Student: The target is an ATP-binding cassette domain-containing protein from Runella: MEPITILEIDSVELSFDERKILQSVYLKIPRYQITSILGRNGCGKSSLLQIVFGTMRATNKSVRVNGRYVESLYRQRNVARYLPQHPLTPSSMKVKDALAWYGVNLNEAKYNKLPTLISQRMGELSGGERRFIEALMVLLSPVPFVLLDEPFTNLAPIYVEVLKQHIVEQKQNKGVLITDHLYREVLDIADQNYLIQNGTTYLLTNPRQELVDRGYLPG

The starting nanobody, numbered sequentially, is: QVQLQESGGGLVQPGGSLRLSCAASGLVSSINAMGWFRQAPGKEREFVAMILLKIGYTDYADSVKGRFTISRDNGKNTVYLQMDSLKPEDTAVYYCAASVSDYQEFYDEDAYDSWGQGTQVTVSS

Modelled complex:
């Protein structure tokens, strides 16, 4: 089989109750790069990730892996993993079992508290620590693509920095699609940036300046 | 591409036991999770139990915890549902299901790609 190298999304349309949320969205997500989707809360970022992964139905979409159409990305064995905004794992599952389930190599999880957490259940962790562990679970999975929905939001600054370091390291193995409204944190690590505005995506060529010009960042 | 065959249903008195089996065939190496669902007459199909085949993690609906046990054989091609302390409200058609996905709410029937034909369990005094 050919190595998986690119995930492409085209012609995404989404409407709720006749209100159009997404109109003709396009994204190109190369393996070995960090690609971002930026935008304000409520602009359709999470809906777009769910549509790409296949867990939300769109009015129209085309999702392709190496140019081949894929109806539901989540049904493709070992192609992609997704971190949603809600808890991903059962609360009764032990941390060690969650990591093993996703095939995480523990040597890649550089988090000094992990040895003390490994036998605890996911529901026994604080909400922020559970979120961080689930982010590592998805990110460190041995798959060509990971989709991360607001992985930095509501994390303490130390977890944000640790997670950013892991994301940068992991792009040697996979393509990362990330969305967050913490624009500075995303811009620190992303190789290419899309902005959702008015239901469509724009590839930003000078992202810091364009975000300032569009009112997403202060000057 | 995965076929599932349930067996082991029947008529049993309250307090009795049954053991259901689900044999998987076809592309069984692709299966990530297996589960049991049940549907009583006039009701929606509901989750009973699930197992993640790679790691052996199991979970259950609250209504059956402590009474039902899901397990698998050494080859991971057959799963079982041991049903103890059966009650009349356990009367239903029991369906085996399989999923190739490692993302889903496995308590939701929409997470499962393949389904068996079902086996009847009747608990009657």
């Amino acid at each position: 089989m050919e190595p998986i190298t690119i995930l492409e999304i085209d012609s995404v349309e989404l409407s709720f109750d006749e209100r159009k949320i997404l109109q003709s969205v396009y994204l190109k997500i190369p393996r070995y790069q960090i690609t971002s989707i930026l935008g304000r809360n409520g602009c359709g970022k999470s809906s777009l990730l769910q549509i790409v992964f296949g867990t939300m139905r769109a009015t129209n979409k085309s999702v392709r892996v190496n140019g081949r159409y894929v109806e539901s990305l989540y049904r493709q064995r070992n192609v992609a993993r997704y971190l949603p905004q809600h808890p991903l794992t059962p609360s009764s599952m032990k941390v060690k079992d969650a990591l093993a389930w996703y095939g995480v190599n523990l040597n890649e999880a550089k988090y000094n508290k992990l040895p003390t957490l490994i036998s605890q259940r996911m529901g026994e962790l604080s909400g922020g620590e559970r979120r961080f562990i689930e982010a590592l679970m998805v990110l460190l999975s041995p798959v060509p693509f990971v989709l991360l929905d607001e992985p930095f939001t509501n994390l303490a600054p130390i977890y944000v920095e640790v997670l950013k370091q892991h994301i940068v390291e992991q792009k040697q193995n996979k393509g990362v699609l990330i969305t967050d409204h913490l624009y500075r944190e995303v811009l620190d690590i992303a190789d290419q940036n899309y902005l959702i505005q008015n239901g469509t995506t724009y590839l930003l060529t000078n992202p810091r300046q364009e975000l300032v010009d569009r009112g997403y960042l202060p000057g | 591409q995965v076929q599932l065959q349930e067996s082991g249903g029947g008529l049993v008195q309250p307090g009795g036991s049954l053991r259901l089996s689900c044999a998987a065939s076809g592309l069984v190496s692709s299966i990530n999770a297996m589960g049991w669902f049940r549907q009583a007459p006039g009701k929606e199909r509901e989750f009973v139990a699930m197992i993640l085949l790679k790691i052996g993690y199991t979970d259950y609906a609250d209504s059956v915890k402590g009474r039902f046990t899901i397990s698998r054989d050494n080859g991971k091609n057959t799963v079982y549902l041991q049903m103890d302390s059966l009650k009349p409200e356990d009367t239903a058609v029991y369906y085996c299901a399989a999923s190739v996905s490692d993302y889903q709410e496995f308590y939701d029937e929409d997470a499962y790609d393949s389904w068996g034909q079902g086996t009847q369990v009747t608990v009657s005094s």

Tutor: All structures and binding effects here are computed, and would need experiments to confirm them.

Student: The binder's Val100, in CDR3, only grazes target Arg75. What does Val100Asp do to binding?

Tutor: It is predicted to impair it. Asp100 merely brushes target Arg77, forming no salt bridge, and binder Tyr103 loses its packing on target Phe53, Tyr82 and Pro84. The charge may unsettle the loop.

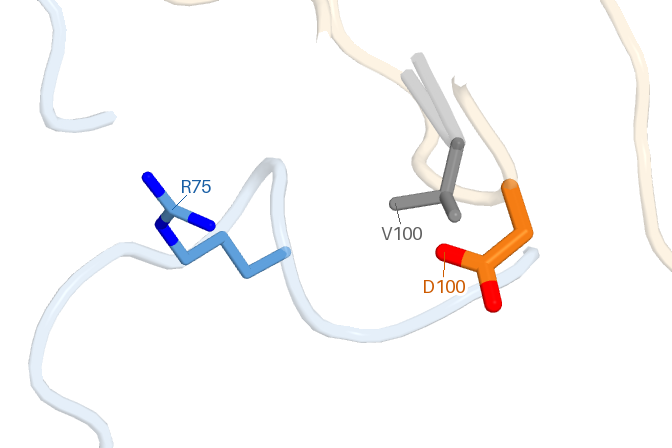
Val100Asp beside target Arg75, with the old side chain gray, the new one orange and target residues blue. Dashes in these pictures mark polar contacts in a single prediction; the text goes by what most predictions agree on, which may be fewer bonds.

Student: Gln104, also in CDR3, rests on target Tyr74. Would Gln104Phe help or hurt?

Tutor: Help, by prediction, so it enters the working design. Phe104 nestles among target Leu88, Thr89, Pro90, Met93, Trp101, Tyr102 and Met137. Burying a ring in this largely hydrophobic pocket probably explains the gain.

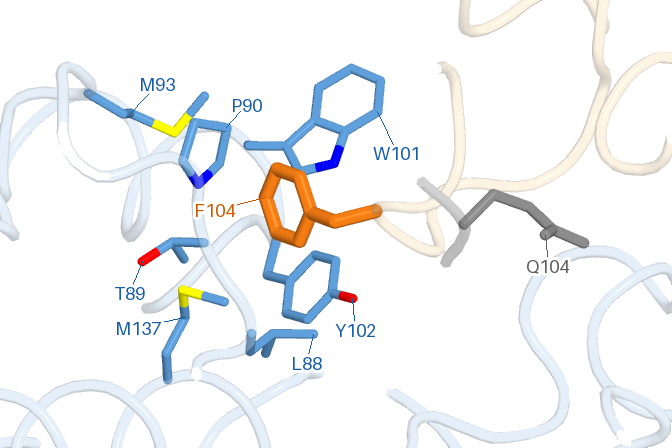
Gln104Phe with target Leu88, Pro90, Met93, Trp101, Tyr102 and Met137.

Student: Phe104 fills that pocket, while its neighbor Glu105 makes no lasting contact. Would Phe104Met + Glu105Pro make the binder better?

Tutor: Probably not; it looks worse. Met104 reaches only target Met93 and Trp101, and Pro105 finds no steady partner. Poorer filling or a stiffened backbone could be responsible.

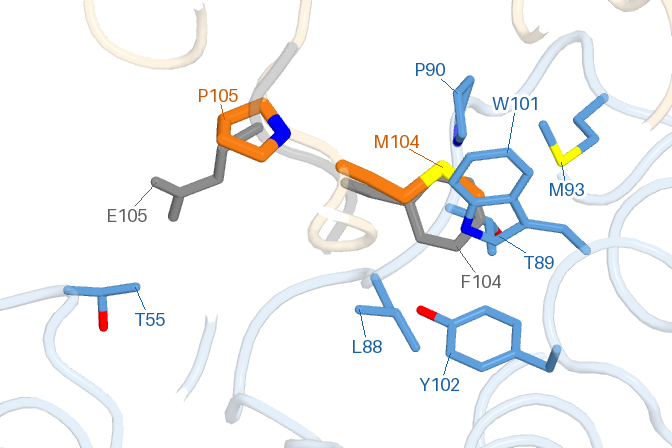
Phe104Met + Glu105Pro with target Leu88, Pro90, Met93 and Trp101.

Student: Leu52 in CDR2 lies against target Trp101, and Tyr107 in CDR3 skims target Pro90. Does Leu52Tyr + Tyr107Ile give better affinity than the working design has?

Tutor: No, far poorer predicted affinity. No reliable pose emerges, so contacts cannot explain it. Tyrosine might crowd Trp101, but either change could be the cause.

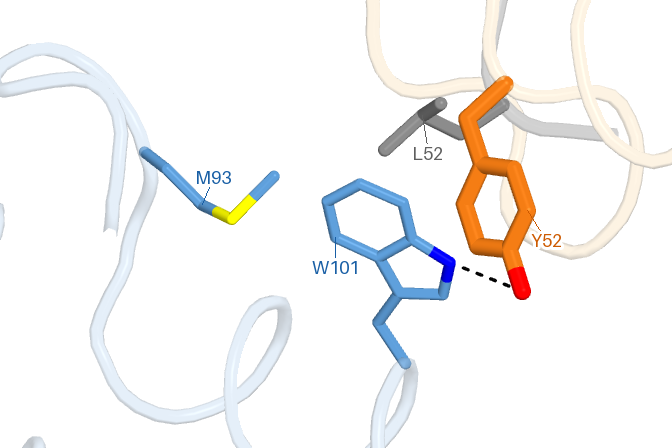
Leu52Tyr with target Met93 and Trp101.

Student: Beside the pocket-filling Phe104, binder Phe106 leans on target Trp101. Will the target be bound less tightly after Phe104Asn + Phe106Tyr?

Tutor: Yes, much less tightly, according to the prediction, and the binder's placement becomes uncertain. Both changes bring polar groups to a greasy surface, which may be costly.

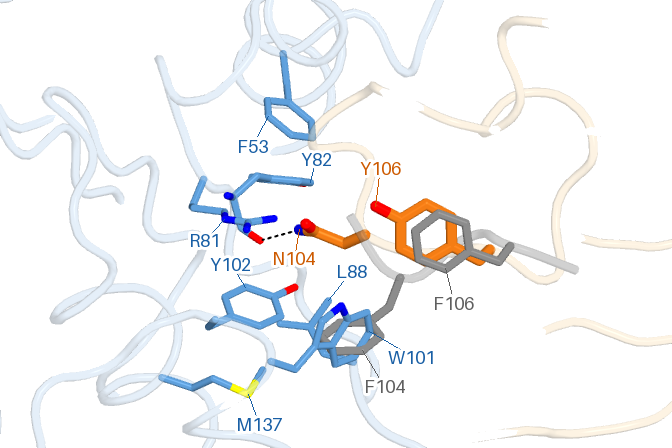
Phe104Asn + Phe106Tyr with target Leu88, Trp101, Tyr102 and Met137.

Student: In CDR3, Ser101 touches target Tyr74 and hydrogen-bonds to its backbone. Asp102 salt-bridges target Arg81 and contacts Trp101 and Tyr102. Following Ser101Asn + Asp102Thr, how does the binder compare?

Tutor: It is expected to bind far worse. Asn101 still touches Tyr74, and Thr102 hydrogen-bonds to Tyr74 and Arg81, but the salt bridge is gone. Neutral hydrogen bonds may be a poor substitute, though Asn101 could contribute too.

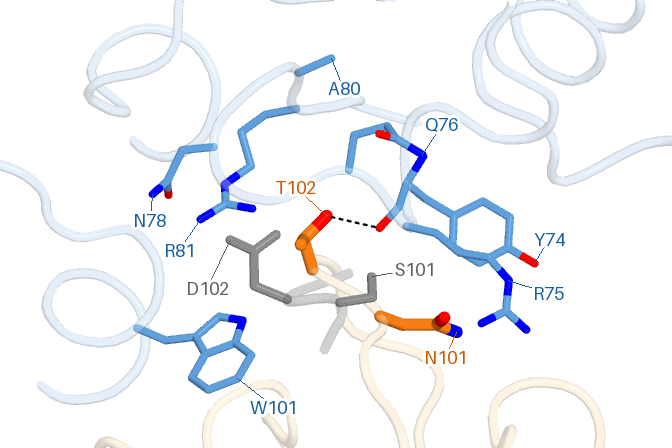
Ser101Asn + Asp102Thr with target Tyr74, Arg81 and Trp101.

Student: What does Asp102Val alone do, at the residue that pairs with target Arg81?

Tutor: It sharply impairs predicted binding. Valine keeps the packing on target Arg81, Trp101 and Tyr102 but loses the salt bridge and backbone hydrogen bonds. Packing alone appears insufficient here.

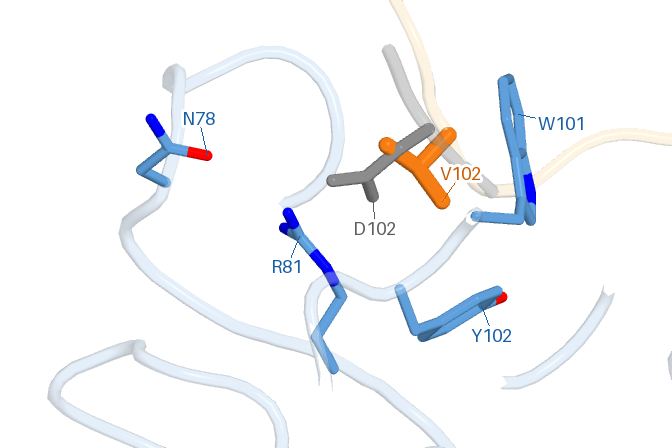
Asp102Val with target Arg81, Trp101 and Tyr102.

Student: Val100 still only grazes target Arg75, and Phe104 sits in the pocket. Would Val100Thr + Phe104Gln help or hurt?

Tutor: The predictions say help, and both are carried forward. The pose shifts: Thr100's backbone hydrogen-bonds to target Arg77, and binder Asp102 gains a salt bridge to that arginine. Gln104 lies against target Phe53, Tyr82 and Tyr102, hydrogen-bonding to Tyr82's backbone. Since Gln104 restores the starting residue, Thr100 is what separates this design from the start. Branched like valine, polar yet uncharged, it may favor the new arrangement.

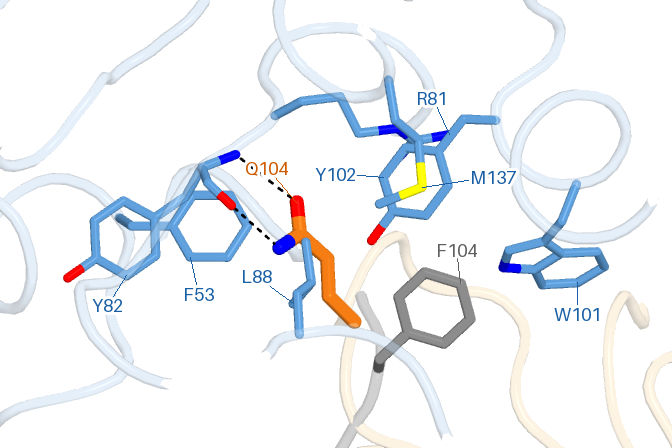
Phe104Gln with target Phe53, Tyr82 and Tyr102.

Student: Asp102 now pairs with target Arg77 and Arg81 and hydrogen-bonds to the backbones of Tyr74 and Asn78. Would Asp102Val improve this version?

Tutor: Probably not; it looks far worse, with no dependable pose. The carboxylate seems to anchor both arrangements.

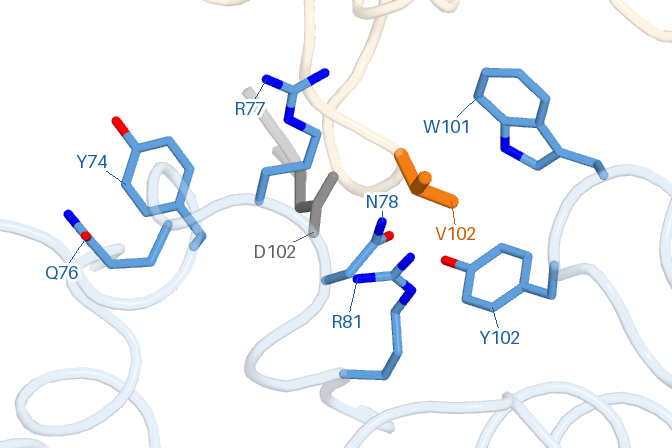
Asp102Val with target Tyr74, Arg77, Asn78 and Arg81.

Student: Tyr57 in CDR2 covers target Pro90 and Met93 and hydrogen-bonds to Ser92. Does Tyr57Phe give better affinity?

Tutor: Yes, better computed affinity, so it joins the working design. Phe57 keeps the packing without the hydrogen bond, and binder Asp102 loses its salt bridge to target Arg81. These contacts don't explain the gain; perhaps the hydroxyl cost more to strip of water than its bond repaid.

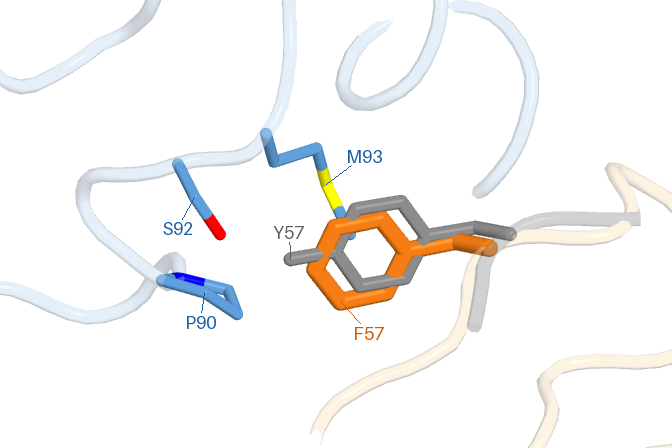
Tyr57Phe with target Pro90, Ser92 and Met93.

Student: Gln104 contacts target Phe53, Tyr82 and Tyr102, and Phe106 contacts target Trp101. Will binding be less tight after Gln104Phe + Phe106Trp?

Tutor: Yes, it is modelled as much less tight. Phe104 reaches only target Leu88, while Trp106 stays on Trp101. Binder Asp102 loses target Arg77, and binder Glu105 loses its packing on target His86. The added bulk may displace the loop.

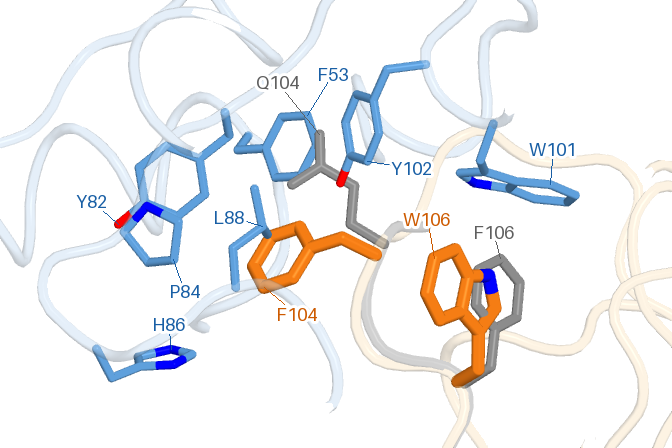
Gln104Phe + Phe106Trp with target Tyr82, His86, Leu88 and Trp101.

Student: Gln104 hydrogen-bonds to target Tyr82's backbone, while Ala111 in CDR3 has no steady partner. How does the binder compare following Gln104Phe + Ala111Val?

Tutor: Its predicted binding is far worse. Phe104 regains the whole hydrophobic pocket and Val111 brushes target Arg75, but binder Thr100 loses its hydrogen bond to target Arg77, and Asp102 its bond to target Tyr74. Filling the pocket apparently cannot make up for that.

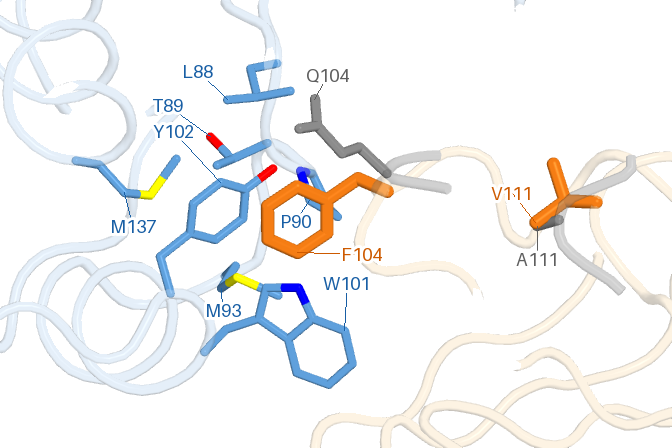
Gln104Phe + Ala111Val with target Leu88, Pro90, Met93, Trp101 and Met137.

Student: And what does Gln104Phe do by itself, replacing the glutamine that lies against target Phe53, Tyr82 and Tyr102?

Tutor: It impairs predicted binding. Phe104 touches only target Leu88, and binder Asp102 trades target Arg77 for Arg81. The change that helped earlier seems ill suited to the pose adopted with Thr100. The drop is smaller than in the last two variants, suggesting that Trp106 and Val111 each added a cost.

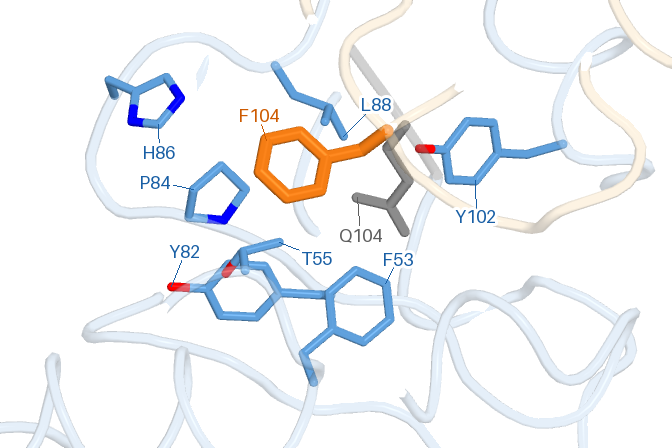
Gln104Phe with target Phe53, Tyr82, Leu88 and Tyr102.

Student: Ile55 in CDR2 sits against target Asp97, Ala100 and Trp101, and Ala111 has no lasting contact. Would Ile55Val + Ala111Val help or hurt?

Tutor: Hurt, and badly, in the prediction. Val55 keeps the same partners and Val111 skims target Arg75, but binder Ser30 and Thr100 lose their backbone hydrogen bonds to target Arg77. Thr100's bond vanishes in both Val111 variants, which casts suspicion on that residue without clearing Val55.

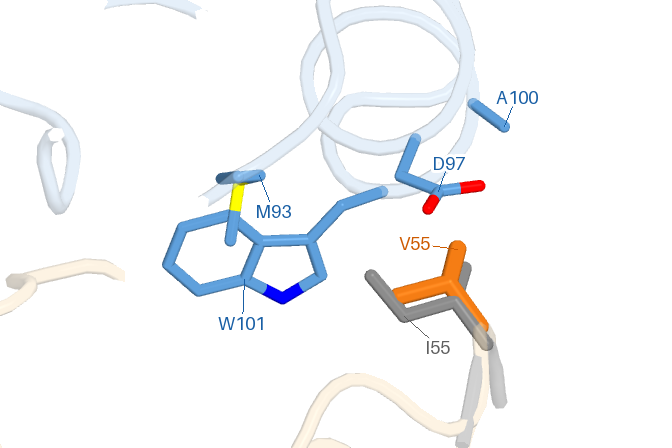
Ile55Val with target Asp97, Ala100 and Trp101.

Student: Which design comes out best overall?

Tutor: The one carrying Tyr57Phe + Val100Thr, which has a confidently modelled interface and is predicted to bind far better than the start: QVQLQESGGGLVQPGGSLRLSCAASGLVSSINAMGWFRQAPGKEREFVAMILLKIGFTDYADSVKGRFTISRDNGKNTVYLQMDSLKPEDTAVYYCAASTSDYQEFYDEDAYDSWGQGTQVTVSS

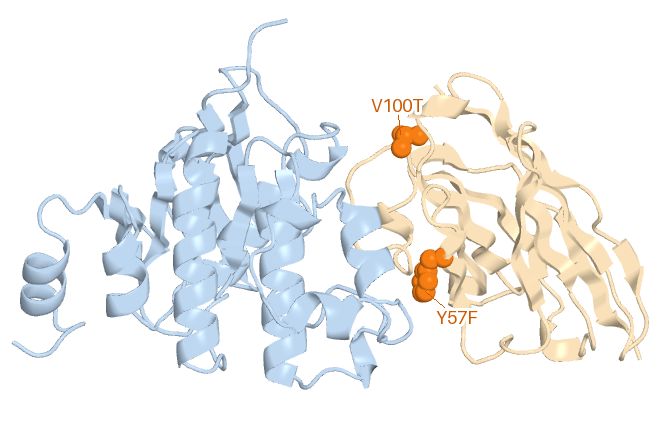
The final complex, with the target pale blue, the binder pale orange and the side chains that differ from the start as orange spheres.

Student: So what does this target want from a binder?

Tutor: The predictions favor a polar anchor beside a hydrophobic patch. The anchor is binder Asp102, paired with target Arg77 and supported by backbone hydrogen bonds from Ser30 and from a small, neutral Thr100. On the patch, binder Leu52, Ile55 and Phe106 surround target Trp101, while Phe57, needing no hydroxyl, covers target Pro90 and Met93. Position 104 depends on context: phenylalanine suits the starting design, whereas glutamine, bonded to target Tyr82's backbone, suits the final one.

In the binder, the predictions argue against removing the charge at 102 or adding one at 100. Extra bulk at 52, 106 or 111 also looks risky, though those changes appear only in combination.